The target is an ASCH domain-containing protein from the Microgenomates group.

Target sequence, whose residues carry no prefix: MDKQSNVIGFAPNLVPLIKKGTKTLTYRVGDKYGYLKVGDKILFKNSENNKVVGELEITETNWTTFKDLPIDRQGHEIYPSKQAQKDTFKKYYKQDIKDNEPILVLGFKLLTLQKGN

Starting antibody Fv, with heavy (H:) and light (L:) chains each numbered sequentially: VH: DVQLQESGPSLVKPSQTLSLTCSVTGDSISDWYWSWIRKFPGNRLEYMGYVLSNGNSYYNPSLKSRISITRDTSKNQYYLDLNSVTTEDTATYYCANVNLRYWGQGTLVTVSA VL: DIVLTQSPATLSVTPGNSVSLSCRASQSIKFPLHWYQQKSHESPRLLIKFASQLLSGIPSRFSGSGSGTDFTLSINSVETEDFGMYFCQQAYQQPYTFGGGTKLEIK

A model of the two together, with the target as the first chain:
Amino acid sequence: MDKQSNVIGFAPNLVPLIKKGTKTLTYRVGDKYGYLKVGDKILFKNSENNKVVGELEITETNWTTFKDLPIDRQGHEIYPSKQAQKDTFKKYYKQDIKDNEPILVLGFKLLTLQKGN
Amino acid sequence: DVQLQESGPSLVKPSQTLSLTCSVTGDSISDWYWSWIRKFPGNRLEYMGYVLSNGNSYYNPSLKSRISITRDTSKNQYYLDLNSVTTEDTATYYCANVNLRYWGQGTLVTVSA
Amino acid sequence: DIVLTQSPATLSVTPGNSVSLSCRASQSIKFPLHWYQQKSHESPRLLIKFASQLLSGIPSRFSGSGSGTDFTLSINSVETEDFGMYFCQQAYQQPYTFGGGTKLEIK
Repeated sequence: MDKQSNVIGFAPNLVPLIKKGTKTLTYRVGDKYGYLKVGDKILFKNSENNKVVGELEITETNWTTFKDLPIDRQGHEIYPSKQAQKDTFKKYYKQDIKDNEPILVLGFKLLTLQKGN
Repeated sequence: DVQLQESGPSLVKPSQTLSLTCSVTGDSISDWYWSWIRKFPGNRLEYMGYVLSNGNSYYNPSLKSRISITRDTSKNQYYLDLNSVTTEDTATYYCANVNLRYWGQGTLVTVSA
Repeated sequence: DIVLTQSPATLSVTPGNSVSLSCRASQSIKFPLHWYQQKSHESPRLLIKFASQLLSGIPSRFSGSGSGTDFTLSINSVETEDFGMYFCQQAYQQPYTFGGGTKLEIK
């Protein structure tokens, strides 16, 4: 991954949770979003159809390891186990995820919705 | 393949504005976030800042009152303006993406009377 | 600002020997510590991200280690193409900062 992005994608089933305000965290591998700071704004999209849904404000940035990443933190969808979390990350990033893998924790809140949403 | 190339004057007089252009090929600048870095004599590197649409921007506090980074998507270019330069602004200036994976070749700007 | 102190400032080595370059941070940083090579008349080239993750296309004789405040770039069996400047850079906290560099030169 060699490119930063001005849009952040979410699976379609997560988009309603962001709109509702119950999903306020995302966990990311790599440096694609490492430039973000608290107060920054970023557009978010439905990753299936690539349509922009709205705009988020970043409320937290923190670096941790995969080992220390919780499976059940409020604001994030719950993983049934650490192995399930690892399997999900392997699927998304198409690589083995080591315990010491750097993970960016992004907190956010909804600022606006794109017209028609 | 993203490629970056700096252009602009090699000599600027003190108190003037240093203005540089970064021309980007191989992708649209609207899909990327872009920065300026400079290297002083003596090999000290300084991350100057970056600009994003919608208010996501950062200018190094050492330069905040003097620096402006802007872009023109129709020309696929972005720009550095550094106001009120002194001889201490003499450096090689690089454009790069915000994560410093892709760099231009650099351009030396000398500030001298 | 987070100060990165690189040592030694200059390192003279005969090709074939191995070297280690140090980067020390003025406060603990977690992971976004990156290493760049810059040869004469070239732009910096990213070698290692997150202290230890070697970029694709970089020779395996390069490796990185460390966490917190102490970070090391190692070059196993230095080759003549490796001579030049090496910089560490932190992307943990703005302003992002670079170390002062280590010049790797032929002995």

Every structure and binding outcome described here is computed rather than measured.

## Variant 1: L:K30L

The mutation L:K30L, in CDR-L1, is predicted to give a far worse binder than the starting design. L:Lys30 lies against Trp63 in a target strand, whereas with leucine the complex cannot be modelled reliably. Leucine keeps hydrocarbon bulk but lacks the reach and charge of lysine, either of which may matter. The starting design remains the running best.

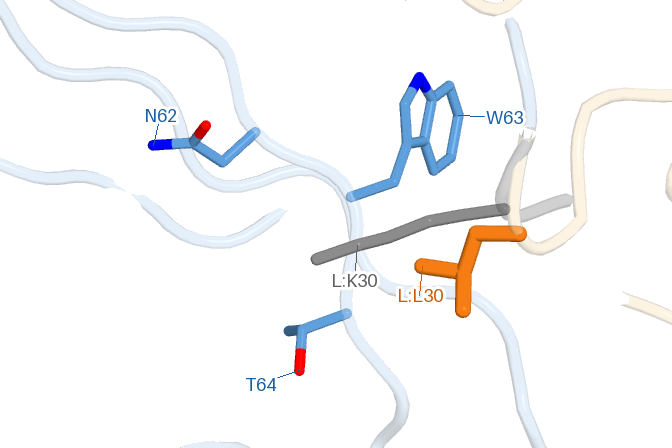
L:K30L, with the old side chain in gray, the new one in orange, and target Asn62, Trp63 and Thr64 in blue. Only one of the repeated predictions is pictured each time, with dashes for its possible hydrogen bonds; the description keeps to bonds found in a majority of the models.

## Variant 2: L:K30S

The L:K30S substitution greatly reduces predicted affinity for the target. The lysine that rests on Trp63 gives way to a small polar residue, and again no dependable binding mode emerges. Since neither leucine nor serine can stand in, the position seems to favor a long, positively charged side chain. Lysine stays.

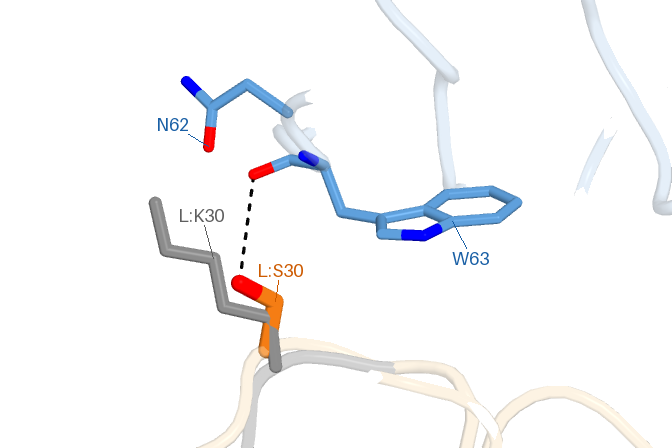
L:K30S beside target Asn62 and Trp63.

## Variant 3: H:S30R

Against the target, the H:S30R form is expected to perform on a par with the running best. H:Ser30, in CDR-H1, hydrogen-bonds to Asn6 through its backbone, while arginine finds no lasting partner. A new hydrogen bond from H:Asn54 to the backbone of target Lys41 may offset the loss. The mutation is not kept.

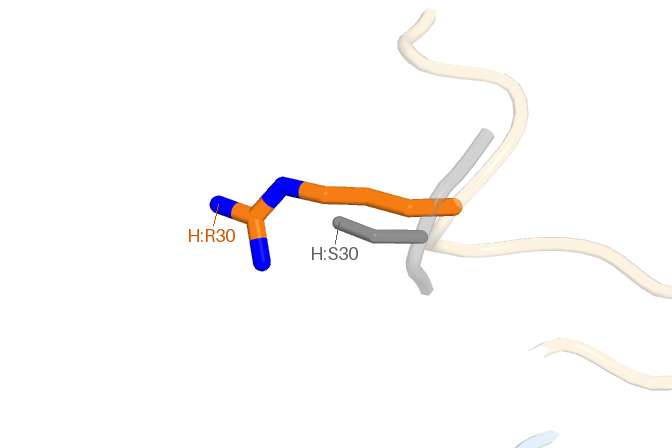
H:S30R, with no target residue near enough to be drawn.

## Variant 4: H:R101K

In CDR-H3, H:R101K is modelled as a probably neutral change. H:Arg101 both packs against target Asp2 and forms a salt bridge with it. Lysine preserves the packing but, despite its like charge, loses the bridge, which suggests that this ion pair contributes little. Arginine is retained.

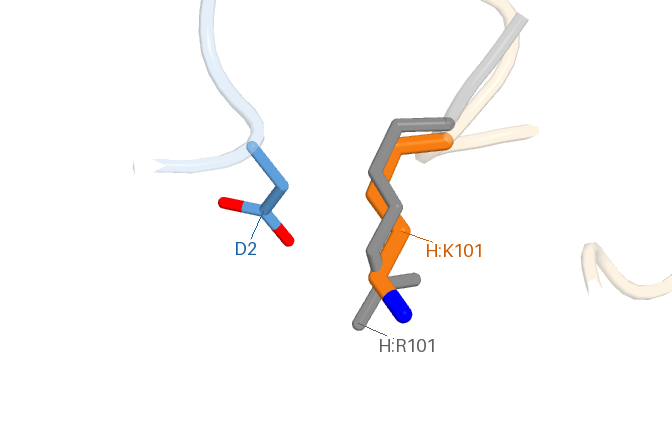
H:R101K next to target Asp2.

## Variant 5: H:D31N and H:Y33H

Together, the CDR-H1 mutations H:D31N and H:Y33H are neutral with respect to predicted affinity. H:Asp31 only grazes Gln4, whereas asparagine packs against Lys3 and makes a main-chain hydrogen bond with Gln4. H:His33 keeps the tyrosine's packing against Gln4, Ser5, Asn6 and Tyr35, but trades a backbone hydrogen bond to Gln4 for a hydrogen bond to Tyr35. H:Val98 no longer rests on Gln4.

A neutral pair can mean two unimportant changes or two that cancel, and this variant alone cannot tell which. The pair is not adopted.

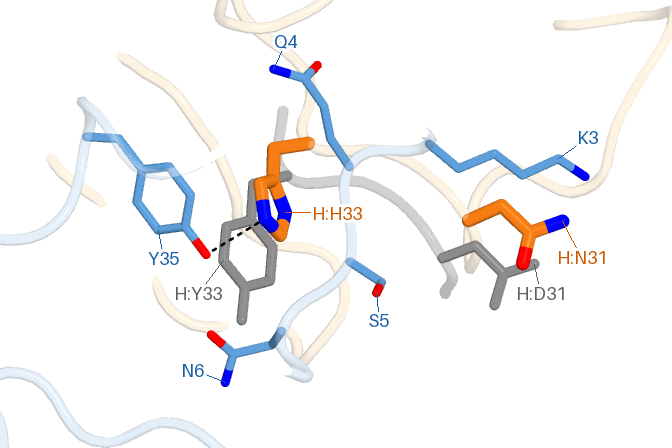
H:D31N and H:Y33H with target Lys3, Gln4, Ser5, Asn6 and Tyr35.

## Variant 6: L:Y96W

The L:Y96W form is predicted to bind better than the running best. In CDR-L3, L:Tyr96 scarcely reaches Gly34 and Tyr35, but tryptophan settles against Tyr35. Its larger ring system plausibly fills space beside this target loop. Elsewhere, H:Asn54 gains a hydrogen bond to the Lys41 backbone, while packing is lost between H:Tyr33 and Ser5 and between L:Lys30 and Trp63. The mutation is carried forward.

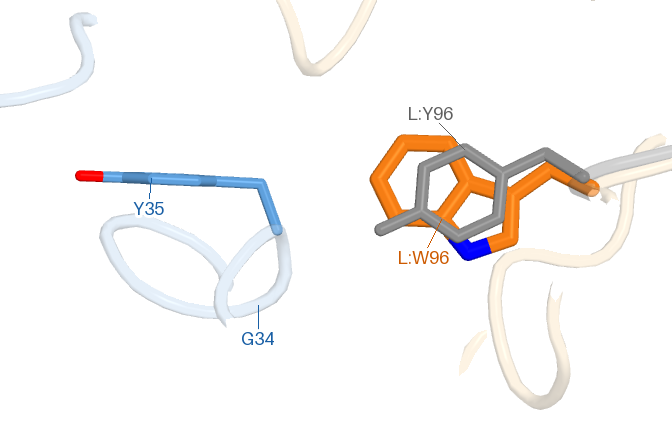
L:Y96W beside target Gly34 and Tyr35.

## Variant 7: H:Y33H

Made without H:D31N, H:Y33H yields a better binder in the prediction. In the running best, H:Tyr33 lies against Asn6 and Tyr35. Histidine extends this packing to Gln4 and Ser5 and hydrogen-bonds to Tyr35.

Around it, H:Asp31 and H:Trp32 gain main-chain hydrogen bonds with Gln4, and H:Ser53 bonds to the Asn6 backbone. The hydrogen bonds from H:Ser30 and H:Asn54 disappear, as does the packing of H:Val98 against Gln4. The smaller polar ring may let the target's N-terminal segment lie closer along CDR-H1. Histidine joins the running best.

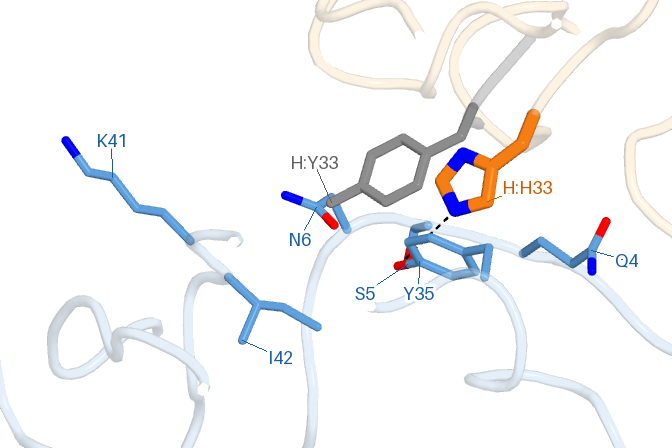
H:Y33H among target Gln4, Ser5, Asn6, Tyr35, Lys41 and Ile42.

## Variant 8: L:Q53F

The L:Q53F substitution, in CDR-L2, leaves computed affinity about the same. Glutamine hydrogen-bonds to Glu101, whereas phenylalanine lies across Asn100, Glu101 and Pro102. L:Lys30 and L:Gln94 gain hydrogen bonds, while L:Lys49 and L:Tyr92 lose packing. The exchanges appear to balance, and glutamine stays.

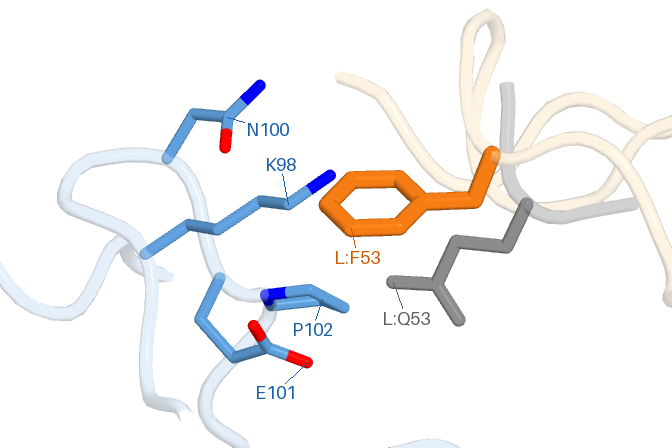
L:Q53F with target Lys98, Asn100, Glu101 and Pro102.

## Variant 9: H:D31N

The H:D31N form is expected to perform worse than the running best. H:Asp31 now makes a salt bridge with Lys3 and a main-chain hydrogen bond with Gln4. Asparagine, similar in shape but uncharged, loses both and simply rests against Lys3.

The charge therefore seems useful alongside H:His33. Its removal may have masked the benefit of histidine in variant 5, although that variant also lacked L:Trp96. Aspartate is retained.

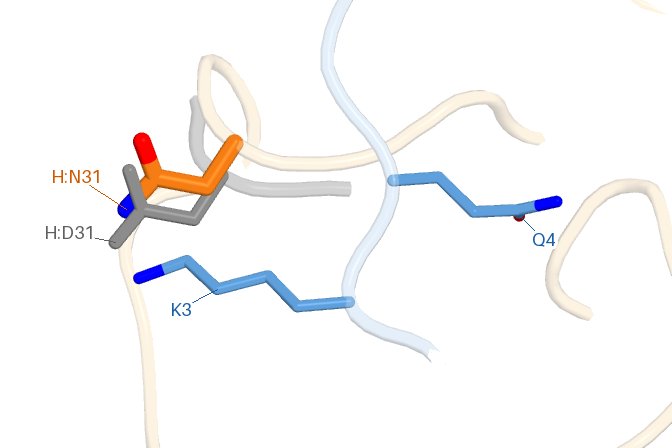
H:D31N beside target Lys3 and Gln4.

## Variant 10: L:Q94H

The CDR-L3 mutation L:Q94H is predicted to make a better binder. Both glutamine and histidine pack against Lys37, so the contacts do not explain the gain. A flat ring might suit the lysine's hydrocarbon stem better, but that is conjecture. The mutation is carried forward with L:Y96W and H:Y33H.

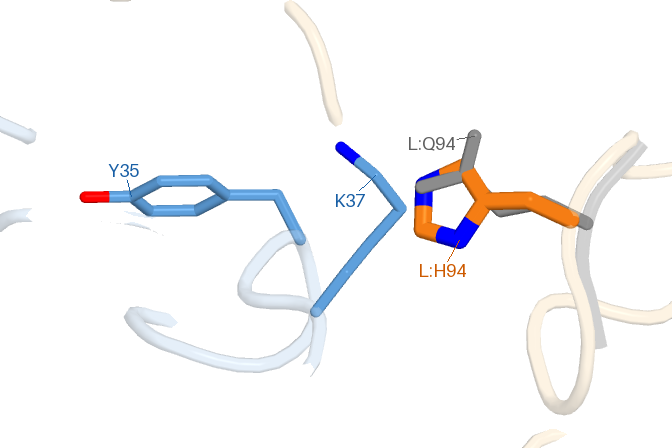
L:Q94H near target Tyr35 and Lys37.

## Variant 11: L:Q53F

Repeated with L:His94 in place, L:Q53F is neutral with respect to modelled affinity. As before, the hydrogen bond to Glu101 gives way to packing along Asn100, Glu101 and Pro102. L:Lys30 gains contacts with Asn62 and Trp63, and H:Arg101 loses its salt bridge with Asp2. Extra aromatic surface here brings no net benefit in either background, and the mutation is set aside.

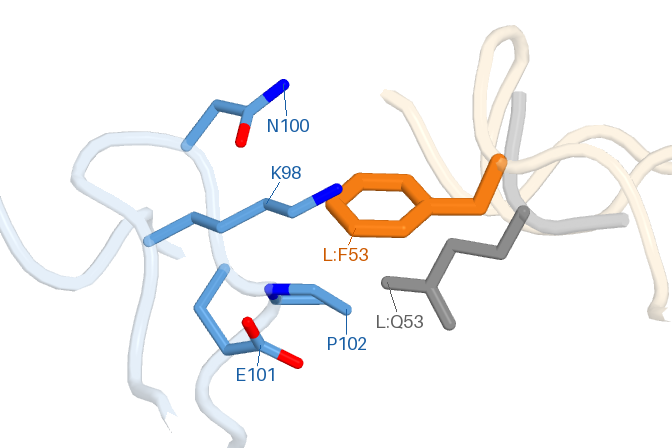
L:Q53F alongside target Lys98, Asn100, Glu101 and Pro102.

## Variant 12: L:Y92F

The L:Y92F form is computed to bind about as well as the running best. Either ring at this CDR-L3 position packs against Trp63, so the tyrosine hydroxyl appears dispensable. Target Asp2 loses its packing with H:Trp32 and its salt bridge with H:Arg101, at no evident net cost. Tyrosine stays.

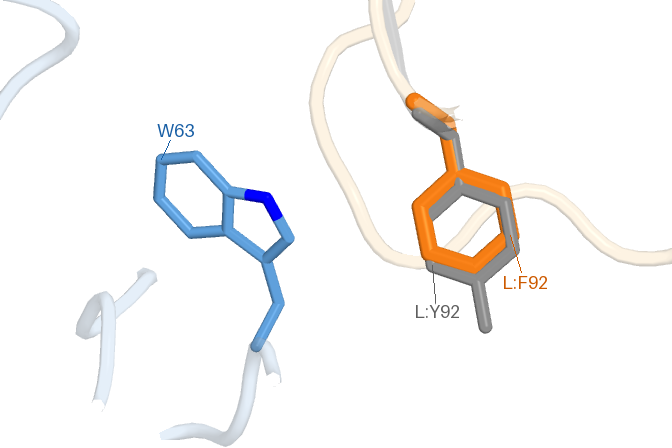
L:Y92F next to target Trp63.

## Variant 13: L:P32Q

In CDR-L1, L:P32Q gives what is predicted to be a far worse binder. Glutamine lies against Trp63 just as proline does. L:Tyr92, however, loses its packing there and H:Arg101 its bridge to Asp2, while L:Lys30 gains hydrogen bonds to Asn62 and the Trp63 backbone.

Similar shifts occur in neutral variants, so they do not account for so large a drop. A long, flexible amide may be costly to bury beside the tryptophan. The mutation is discarded.

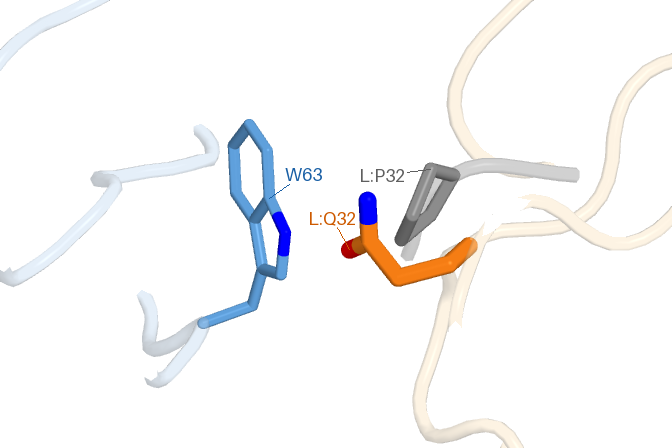
L:P32Q beside target Trp63.

## Variant 14: L:F50I

The L:F50I substitution, in CDR-L2, reduces predicted affinity. Isoleucine touches the same target residues as phenylalanine: Gly30, Asp31, Trp63 and Pro102. Elsewhere, H:Tyr50 loses its hydrogen bond to the Tyr35 backbone, and L:Lys30 gains contacts with Asn62 and Trp63. Having the same neighbors need not mean an equally close fit, and a branched side chain probably fills this site less well than a flat ring. Phenylalanine is kept.

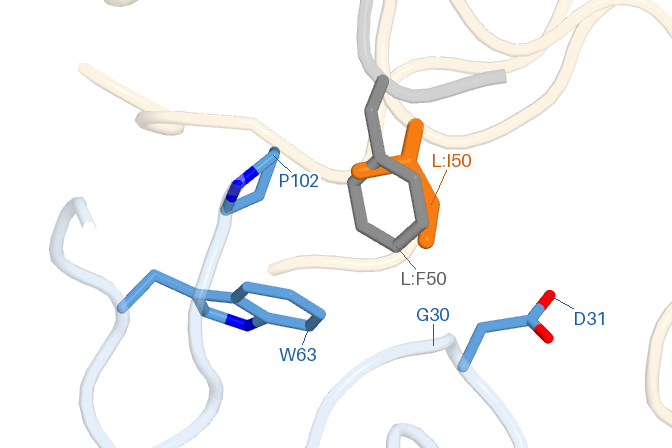
L:F50I among target Gly30, Asp31, Trp63 and Pro102.

## Variant 15: H:Y102G

Against the target, the H:Y102G form is modelled as weaker than the running best. H:Tyr102, in CDR-H3, packs against Asp2, whereas glycine makes no persistent contact. Target Asp31 also switches its salt bridge from L:Lys49 to H:Arg101. Besides removing the ring, glycine may loosen the loop, since it permits many more backbone conformations. The running best is unchanged.

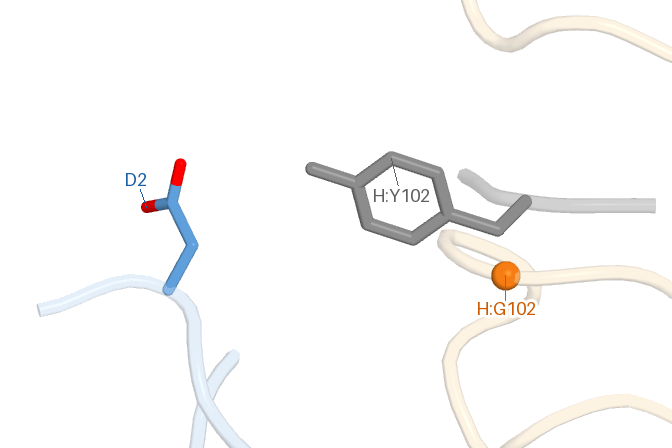
H:Y102G with target Asp2.

## Variant 16: L:F50Y

The mutation L:F50Y is expected to give a worse binder. Tyrosine keeps the phenylalanine's contacts with target Asp31, Trp63 and Pro102 but loses Gly30. Across the interface, H:Asp31 and H:Trp32 lose their main-chain bonds with Gln4 as the heavy-chain contacts with Lys3, Ser5 and Asn6 rearrange.

The added hydroxyl may crowd the site and shift the target. Taken with the isoleucine result, this suggests a preference for a plain, nonpolar ring, and L:Phe50 stays.

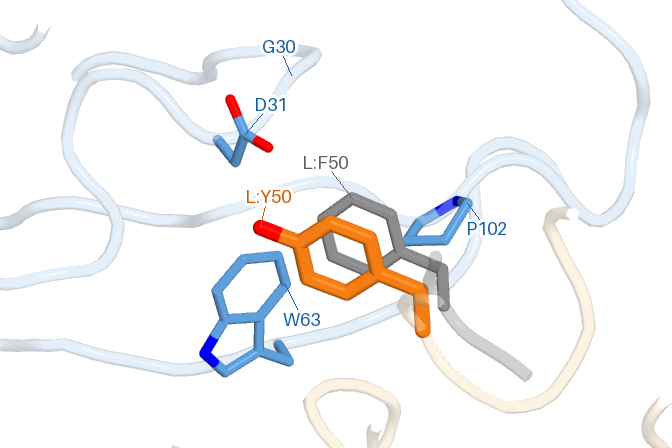
L:F50Y with target Gly30, Asp31, Trp63 and Pro102.

## Variant 17: H:N54D and L:P32V

The combination of H:N54D and L:P32V enhances predicted affinity. In CDR-H2, aspartate keeps the asparagine's packing against Asn6 and adds a hydrogen bond, for which a carboxylate is a good acceptor. Valine rests against Trp63 as proline does and, unlike the glutamine of variant 13, is compact and nonpolar.

New packing also joins H:Asp31 to Lys3, H:Tyr50 to Tyr35 and H:Leu52 to Asn6, while H:Arg101 loses its bridge to Asp2. Neither mutation is tested alone, so the gain belongs to the pair, and both are carried forward.

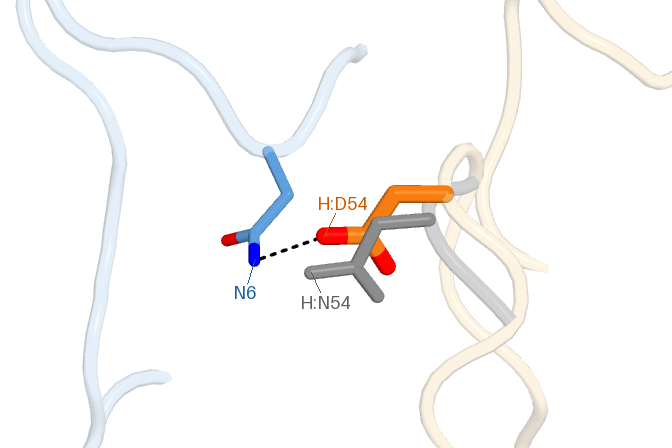
H:N54D beside target Asn6.

## Variant 18: L:A91G

The L:A91G form is predicted to perform on a par with the running best. Alanine and glycine at this CDR-L3 position both merely brush Trp63, so the methyl group seems to add little. The mutation is not kept.

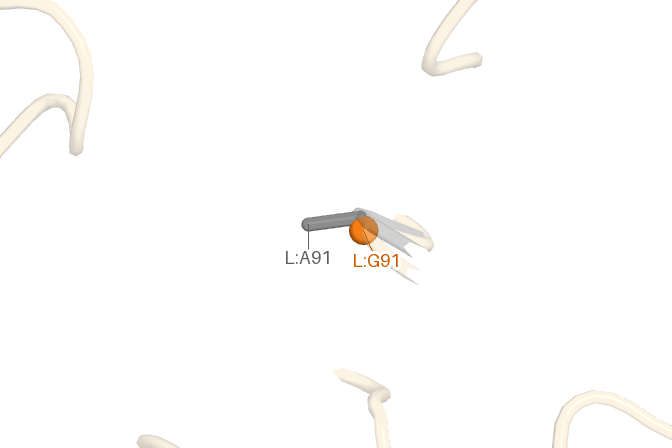
L:A91G, with no target residue close enough to be shown.

## The final design and what the target favors

The best design overall is variant 17, which carries H:Y33H, H:N54D, L:P32V, L:Q94H and L:Y96W. It is predicted to bind far better than the starting design, and its interface is modelled with confidence.

Final sequence: VH: DVQLQESGPSLVKPSQTLSLTCSVTGDSISDWHWSWIRKFPGNRLEYMGYVLSDGNSYYNPSLKSRISITRDTSKNQYYLDLNSVTTEDTATYYCANVNLRYWGQGTLVTVSA VL: DIVLTQSPATLSVTPGNSVSLSCRASQSIKFVLHWYQQKSHESPRLLIKFASQLLSGIPSRFSGSGSGTDFTLSINSVETEDFGMYFCQQAYQHPWTFGGGTKLEIK

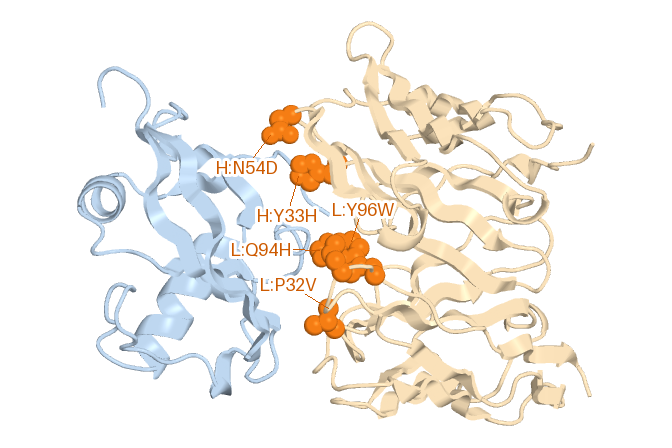
The whole final complex, with the target in pale blue, the binder in pale orange, and side chains that differ from the start as orange spheres.

Along the target's N-terminal segment, the predictions favor polar complementarity. H:Asp27 and H:Asp31 pair with Lys3, the CDR-H1 backbone bonds with Gln4, and the small ring of H:His33 lies along Gln4 to Asn6 while hydrogen-bonding to Tyr35. H:Asp54 bonds to Asn6, though its benefit is seen only together with L:Val32.

At the loop from Gly34 to Lys37, they favor rings: a large one at L:Trp96 and histidine at L:His94, alongside H:Tyr50 and H:Tyr58. Around Trp63 and Pro102, they favor close nonpolar packing from L:Phe31, L:Phe50, a compact residue such as L:Val32, and either tyrosine or phenylalanine at L:92, with the long, charged L:Lys30 beside them.

The changes to avoid, according to the predictions, are leucine or serine at L:30 and glutamine at L:32 above all, followed by isoleucine or tyrosine at L:50, loss of the charge at H:31, and glycine at H:102.